The target is a ribonuclease domain-containing protein from Serratia: MPPKEMKELHKTVDNIKLNRPAYARDGIEFENSYRISPNSQRLDTGSGPYREWTVKTPGVGNRGTRRIVVDKATGKAYYSHDHYDSFIEIDLSGWK

The starting antibody Fv, numbered sequentially along each chain: VH: EVQLVQSGAEVKKPGSSVKVSCKASGGTFDDYVISWVRQAPGQGLEWMGGILLFSDKTNYAQKFQGRVTITADESTSTAYMELSSLRSEDTAVYYCARSDSSGNPGVLDSWGQGTLVTVSS VL: NFMLTQPHSVSESPGKTVTISCTRSSGSIGSDHVYWYQQRPGSAPTTVIYRNSERPSGVPDRFSGSIDSSSNSASLTISGLKTEDEADYYCQSPGYSNNPYVFGGGTKLTVL

Folding the sequences together gives this model.
Amino acid sequence: MPPKEMKELHKTVDNIKLNRPAYARDGIEFENSYRISPNSQRLDTGSGPYREWTVKTPGVGNRGTRRIVVDKATGKAYYSHDHYDSFIEIDLSGWK
Amino acid sequence: EVQLVQSGAEVKKPGSSVKVSCKASGGTFDDYVISWVRQAPGQGLEWMGGILLFSDKTNYAQKFQGRVTITADESTSTAYMELSSLRSEDTAVYYCARSDSSGNPGVLDSWGQGTLVTVSS
Amino acid sequence: NFMLTQPHSVSESPGKTVTISCTRSSGSIGSDHVYWYQQRPGSAPTTVIYRNSERPSGVPDRFSGSIDSSSNSASLTISGLKTEDEADYYCQSPGYSNNPYVFGGGTKLTVL
Repeated sequence: MPPKEMKELHKTVDNIKLNRPAYARDGIEFENSYRISPNSQRLDTGSGPYREWTVKTPGVGNRGTRRIVVDKATGKAYYSHDHYDSFIEIDLSGWK
Repeated sequence: EVQLVQSGAEVKKPGSSVKVSCKASGGTFDDYVISWVRQAPGQGLEWMGGILLFSDKTNYAQKFQGRVTITADESTSTAYMELSSLRSEDTAVYYCARSDSSGNPGVLDSWGQGTLVTVSS
Repeated sequence: NFMLTQPHSVSESPGKTVTISCTRSSGSIGSDHVYWYQQRPGSAPTTVIYRNSERPSGVPDRFSGSIDSSSNSASLTISGLKTEDEADYYCQSPGYSNNPYVFGGGTKLTVL
């Protein structure tokens, strides 16, 4: 991940830990349904509720497509670069 | 508040095509999903397809695959639905609707006024 | 994909309570949120229940939603019925990727 994108990821992780939304939709419930994209996948449907957070895309004037989704039941977090079509688990506790 | 304003009613012959517009006003053209839902006279709601506005990713219900095309023009904040090879059973009110769930189709929370398309010979 | 089955019609007198059911054909009703829409004649649908049981701003508290895992169903309950509640009511849940909006067949509520 490029340094500018990693910096934005870290900012969002900090905002999550501090419950500090940067965008109007930060911290709202993520539905965890299949997305409009026909190849999207769901996170564990037996878990949740899930909350979404925006990761700023450098040089883009809107919210972009980068997100972190947090599972409130387990504390696990998931990064998406593609507007919720795919996820990579990330460890919020291990940052620094 | 975002409002969805659709184009006017249309009368079409079997075998032709119709293109309905859905203009968003009073807000920003953001990372929403715009869906198209139709309702035949006296019948229920039927999802036809949708488009994710940032990426132009589209998805169509299997029933309409090959006959429906959904597009968007960010410069005019307008989505379009085109239905081809029209038949009498395509007579319906066609709605556009927006998901408020950040591109996740959980709920349709803003609806256009509907566009009646009548297919008759 | 699953289906959502509603009664075709229900009727009740003003001031009374009505419950409209929404039964899921496969998978658990609790796997996905259930949404409810009201459609008055000649109008577009409007949301009356979010996420099983939450009311959007402006929806009277006499509207309530619930789910029941034993019958694999959701319910819309309207208490203190008013003539203005006469409408068609649809349940909806997220589906799978080629049909993400699964609607029930709709229920016509008549207030006599």

All structures and binding effects described here are computed, not measured.

Round 1. Heavy S55N replaces a CDR-H2 serine that has no lasting contact with the target. Is it predicted to hurt binding?

Result: No, it is predicted to help, and this variant becomes the parent, the best design so far. Heavy Asn55 makes no lasting contact either, so the benefit may be indirect. Heavy Gly103, for example, gains a backbone hydrogen bond to target Glu31.

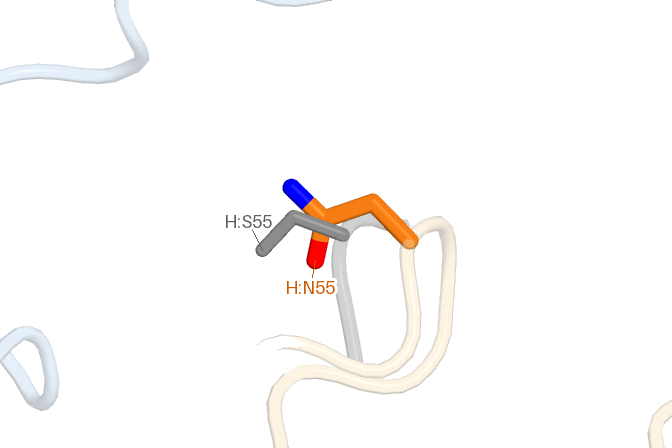
Heavy S55N, with the old side chain gray and the new one orange; target residues, blue in close-ups, are too distant to appear here. Throughout, dashed lines are the polar contacts of just the one model drawn; the text goes by what most predictions agree on, which may be fewer bonds.

Round 2. Light S31G, Y96L and S97G come together. In the parent, the light Ser31 backbone hydrogen-bonds to target Arg42, light Tyr96 and Ser97 rest against target Tyr34, and light Ser97 also bonds to the backbone of target Pro38. Is the set harmful or helpful?

Result: Helpful, by prediction, and all three replacements are carried forward. Light Leu96 keeps the contact with target Tyr34, while the glycines only graze target Arg42 and Pro38. Smaller residues may let the loops settle better, but no single replacement can take the credit.

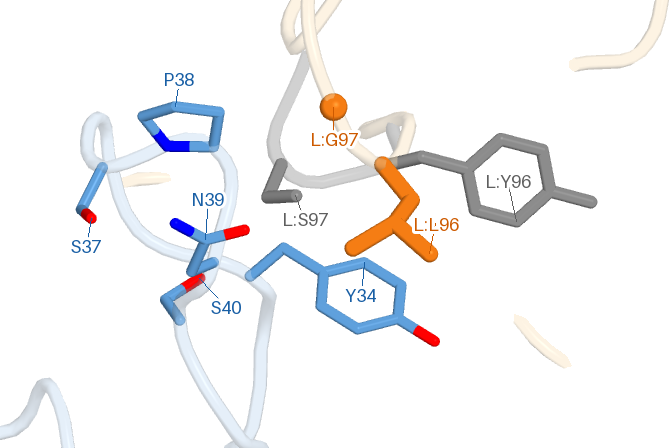
Light S97G and Y96L beside target Tyr34, Ser37 and Pro38.

Round 3. Light G97V replaces the CDR-L3 glycine that grazes target Pro38. Would it tend to improve or spoil binding?

Result: It is predicted to spoil it badly. The valine lies against target Tyr34 and Pro38, but hydrogen bonds from heavy Asp31 to target His83 and heavy Gly103 to target Glu31 disappear. Bulk here may shift how the antibody sits.

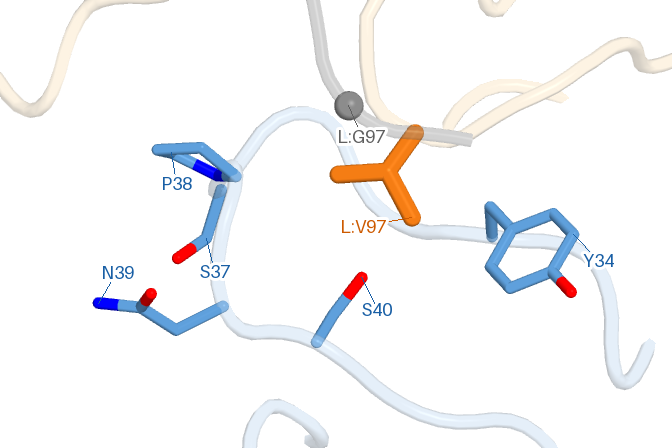
Light G97V beside target Tyr34, Ser37 and Pro38.

Round 4. Light G97Y puts an aromatic ring in place of that same glycine near target Pro38. In which direction does predicted affinity shift?

Result: Steeply downward. The tyrosine meets target Pro38, while heavy Asn59 loses its contact with that proline. Together with valine, this suggests that the position has little room or needs glycine's backbone freedom.

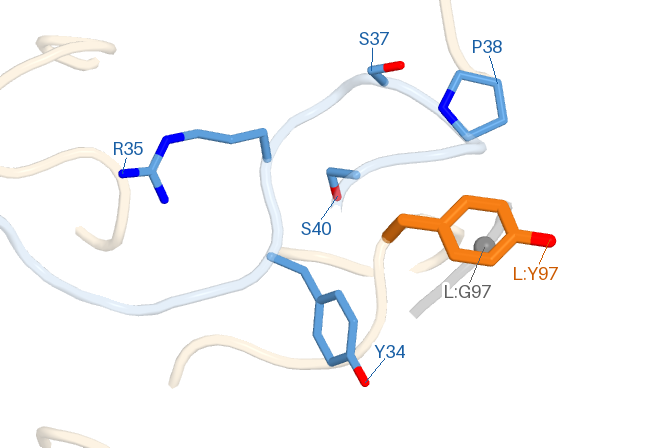
Light G97Y beside target Tyr34, Arg35 and Pro38.

Round 5. Light G31W replaces a CDR-L1 glycine in faint contact with target Arg42. What is the expected affinity change?

Result: A decrease. The tryptophan only brushes target Arg42 and Thr45, so its large ring probably stays exposed, although the contacts give no clear cause for the drop.

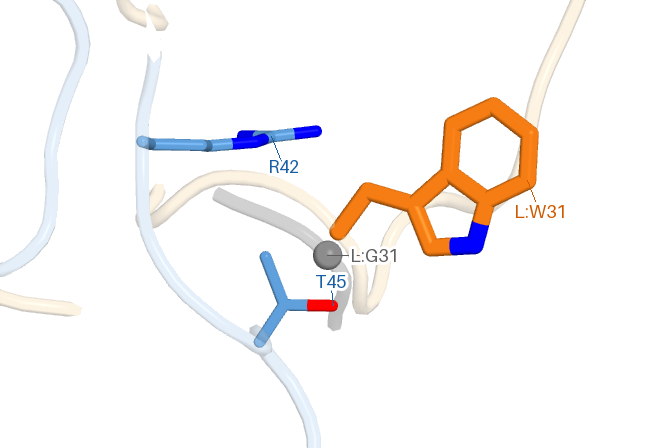
Light G31W with target Arg42 and Thr45.

Round 6. Heavy F29M, heavy D100Q and light N98W are combined. Heavy Phe29 has no persistent target contact, heavy Asp100 forms a salt bridge with target Arg25, and light Asn98 skims target Pro38. Is the set affinity-enhancing, affinity-reducing or affinity-neutral?

Result: Affinity-reducing, as modelled. Heavy Gln100 holds target Arg25 by a hydrogen bond alone, and the other new residues add essentially no contact. Losing the charge pair is a plausible cost, though it is not tested separately.

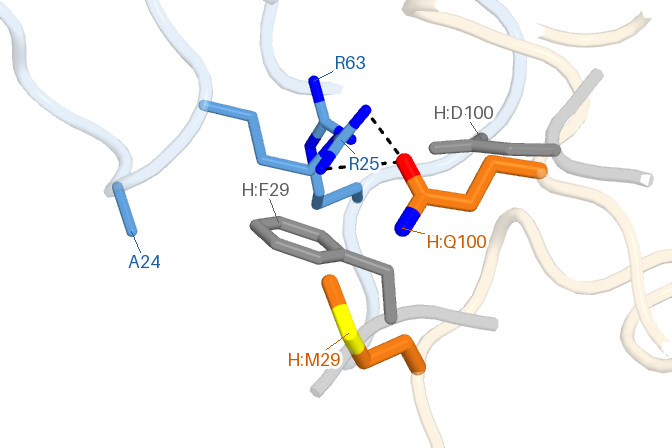
Heavy D100Q and F29M with target Ala24, Arg25 and Arg63.

Round 7. Heavy P105S replaces a CDR-H3 proline nestled against target Glu31 and Arg35. Before it goes on an order sheet, should we expect it to hurt binding?

Result: Yes, predicted binding suffers. The serine hydrogen-bonds to target Glu31 but gives up the ring's packing. Proline also restricts the backbone, so it may help hold this loop in shape.

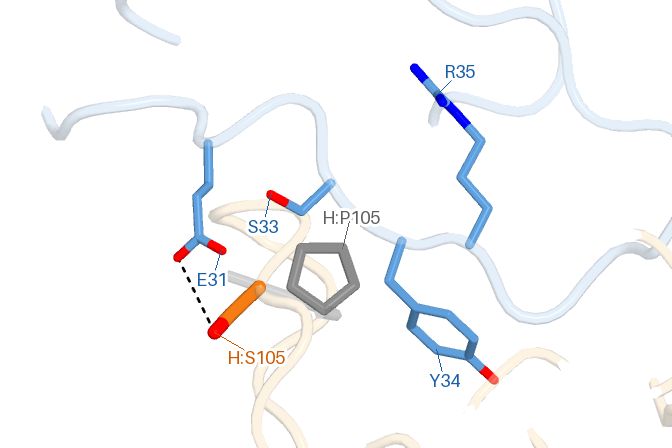
Heavy P105S near target Glu31, Ser33, Tyr34 and Arg35.

Round 8. Heavy F54W enlarges a CDR-H2 side chain that leans on target Thr65. Is it harmful or helpful?

Result: Harmful, the prediction suggests. The tryptophan lies against target His83 instead, and heavy Lys57 and Asn59 lose their respective salt bridge with target Asp85 and packing against target Ile36. The larger ring may fit this site less comfortably.

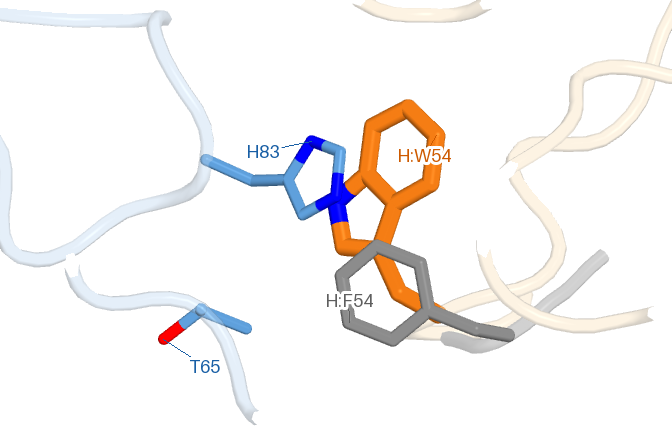
Heavy F54W with target Thr65 and His83.

Round 9. Heavy S101Y comes with light D32Y and H33K. Heavy Ser101 lightly touches target Arg35, His83 and Tyr84, light Asp32 forms a salt bridge with target Arg42, and light His33 hydrogen-bonds to target Glu31. Would the set improve or spoil binding?

Result: It is expected to spoil it severely. Heavy Tyr101 makes broad contact with target Arg35, Ile36, His83, Tyr84 and Asp85. However, light Tyr32 trades the salt bridge for a hydrogen bond and packing, light Lys33 scarcely reaches target Glu31, and light Arg51 loses its bridge to that glutamate. These polar losses may outweigh the added surface, but the replacements cannot be judged individually.

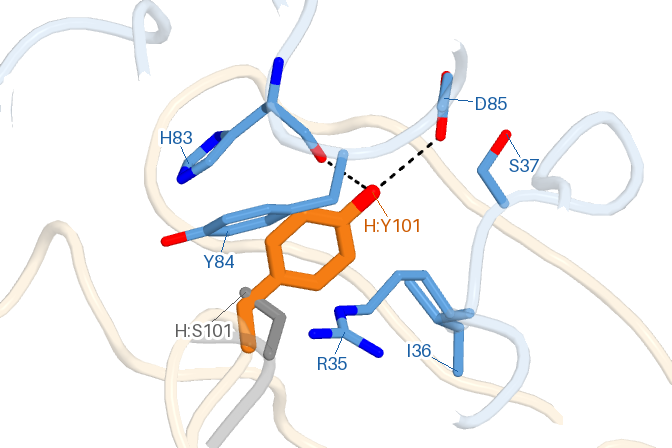
Heavy S101Y among target Arg35, Ile36, His83, Tyr84 and Asp85.

Round 10. Heavy F29H and D31I join light H33R. Heavy Phe29 has no regular partner, heavy Asp31 pairs with target Arg63 and Arg67 and hydrogen-bonds to target His83, and light His33 bonds to target Glu31. Which way does predicted affinity move?

Result: Downward. Heavy His29 grazes target Asn62, heavy Ile31 rests against target Gly64, Thr65 and His83, and light Arg33 bridges to target Glu29 while still touching Glu31. Removing an acid from beside the target's arginines is a likely cost, though the other replacements may contribute.

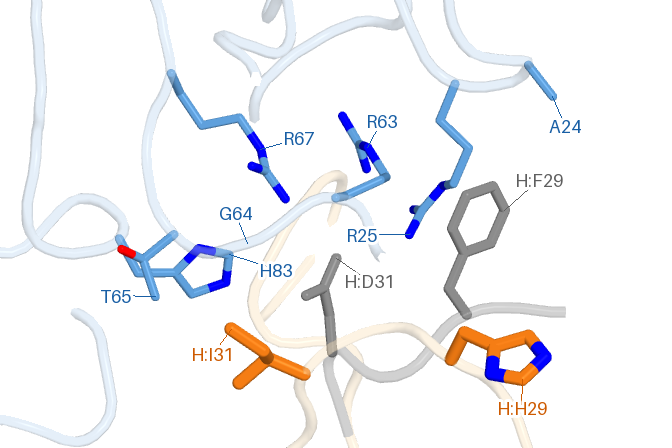
Heavy D31I and F29H with target Arg25, Arg63, Thr65, Arg67 and His83.

Round 11. Heavy S102P replaces a CDR-H3 serine that hydrogen-bonds to target Glu52 and Tyr84. What affinity change is expected?

Result: A large decrease. The modelled complex is too uncertain for new contacts to be read. Proline lacks both the hydroxyl and the backbone NH, so it probably disrupts the hydrogen bonding and may distort the loop.

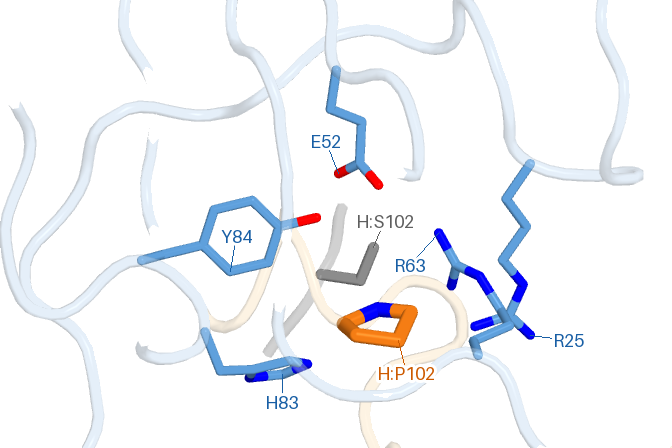
Heavy S102P with target Arg25, Glu52, His83 and Tyr84.

Round 12. Light L96I moves the branch point of a side chain that rests on target Tyr34. Is it affinity-enhancing, affinity-reducing or affinity-neutral?

Result: About affinity-neutral in the prediction, so the parent keeps leucine. Isoleucine touches the same tyrosine, which suggests that either hydrophobic shape serves.

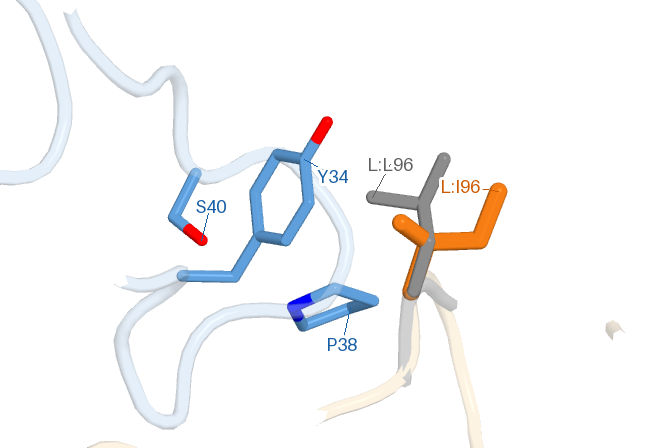
Light L96I beside target Tyr34, Pro38 and Ser40.

Round 13. Heavy F54I exchanges the ring lying against target Thr65 for a smaller, branched side chain. Should we expect it to hurt binding?

Result: No, it is predicted to help greatly, and this variant becomes the parent. Heavy Ile54 fits against target Asn62, Arg63, Gly64 and His83, and its backbone hydrogen-bonds to that asparagine. Heavy Asn55 now covers target Thr65. A compact side chain seems to approach this loop more closely than phenylalanine or tryptophan can. The bridge from heavy Lys57 to target Asp85 disappears here too, so its loss alone is unlikely to explain the tryptophan result.

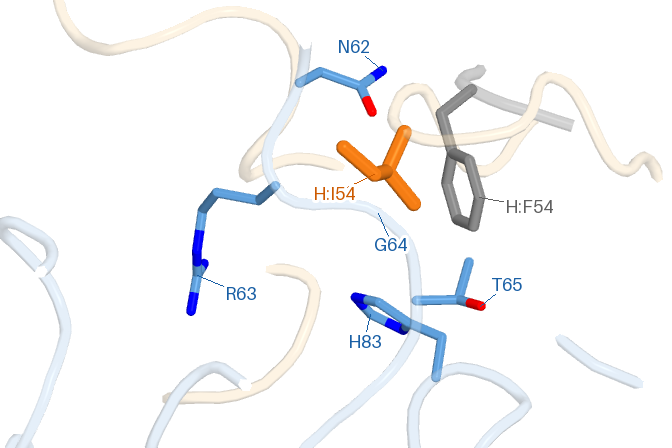
Heavy F54I with target Asn62, Arg63, Gly64, Thr65 and His83.

Round 14. Heavy S101T adds a methyl group to the serine that skims target Arg35, His83 and Tyr84. Is it harmful or helpful?

Result: Harmful, as computed. The threonine touches target His83 and bonds through its backbone to target Arg35, but neighbouring heavy Ser102 loses its hydrogen bond to target Arg25 and its contact with target Phe30. The extra bulk may nudge CDR-H3 out of place.

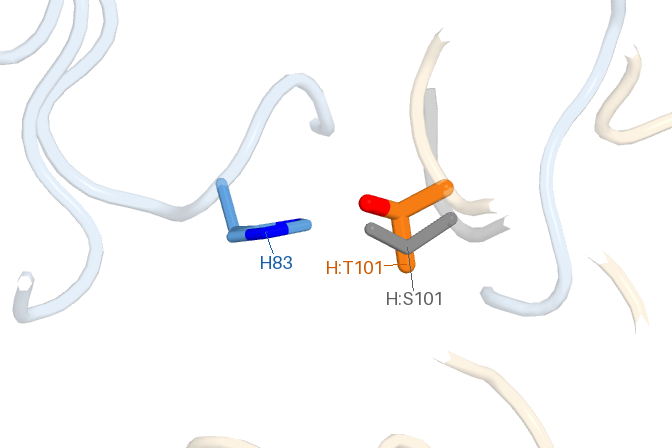
Heavy S101T beside target His83.

Round 15. Heavy S35R replaces a small residue that only just reaches target Ile36. Would it tend to improve or spoil binding?

Result: It is predicted to spoil it greatly. The arginine still hardly touches target Ile36, while heavy Trp47 loses that contact and heavy Asp31 loses a salt bridge to target Arg25. A long, charged side chain probably disturbs the hydrophobic seat around the isoleucine.

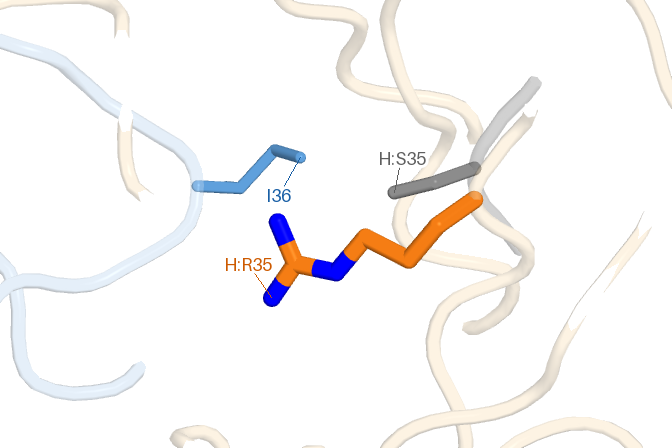
Heavy S35R beside target Ile36.

The best design overall carries heavy F54I and S55N with light S31G, Y96L and S97G, and is predicted to bind far better than the start: VH: EVQLVQSGAEVKKPGSSVKVSCKASGGTFDDYVISWVRQAPGQGLEWMGGILLINDKTNYAQKFQGRVTITADESTSTAYMELSSLRSEDTAVYYCARSDSSGNPGVLDSWGQGTLVTVSS VL: NFMLTQPHSVSESPGKTVTISCTRSSGSIGGDHVYWYQQRPGSAPTTVIYRNSERPSGVPDRFSGSIDSSSNSASLTISGLKTEDEADYYCQSPGLGNNPYVFGGGTKLTVL

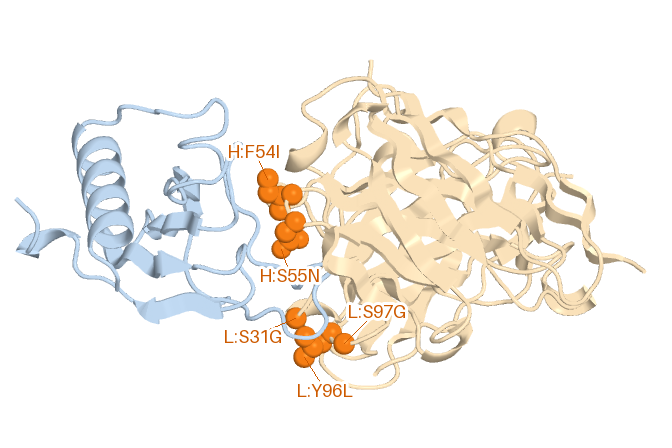
The final complex, with the target pale blue, the antibody pale orange and side chains that differ from the start as orange spheres.

Against this target, the predictions favor acids facing its arginines: heavy Asp31 with target Arg25 and Arg63, heavy Asp100 with target Arg25, and light Asp32 with target Arg42. Light His33 and Arg51 complement target Glu31. Support for these pairings comes from modelled contacts and combined replacements, so their individual worth is uncertain.

Single replacements speak more clearly about shape. They favor a compact hydrophobic residue at heavy 54 against target Asn62 to Gly64 and His83, serines at heavy 101 and 102, proline at heavy 105, and glycines at light 31 and 97. Leucine or isoleucine at light 96 suits target Tyr34, while heavy Val33 and Trp47 cradle target Ile36 with a small residue at heavy 35 nearby. The predictions disfavor aromatic rings at heavy 54, proline at heavy 102, arginine at heavy 35, and added bulk at the small loop positions, even where it creates new contacts.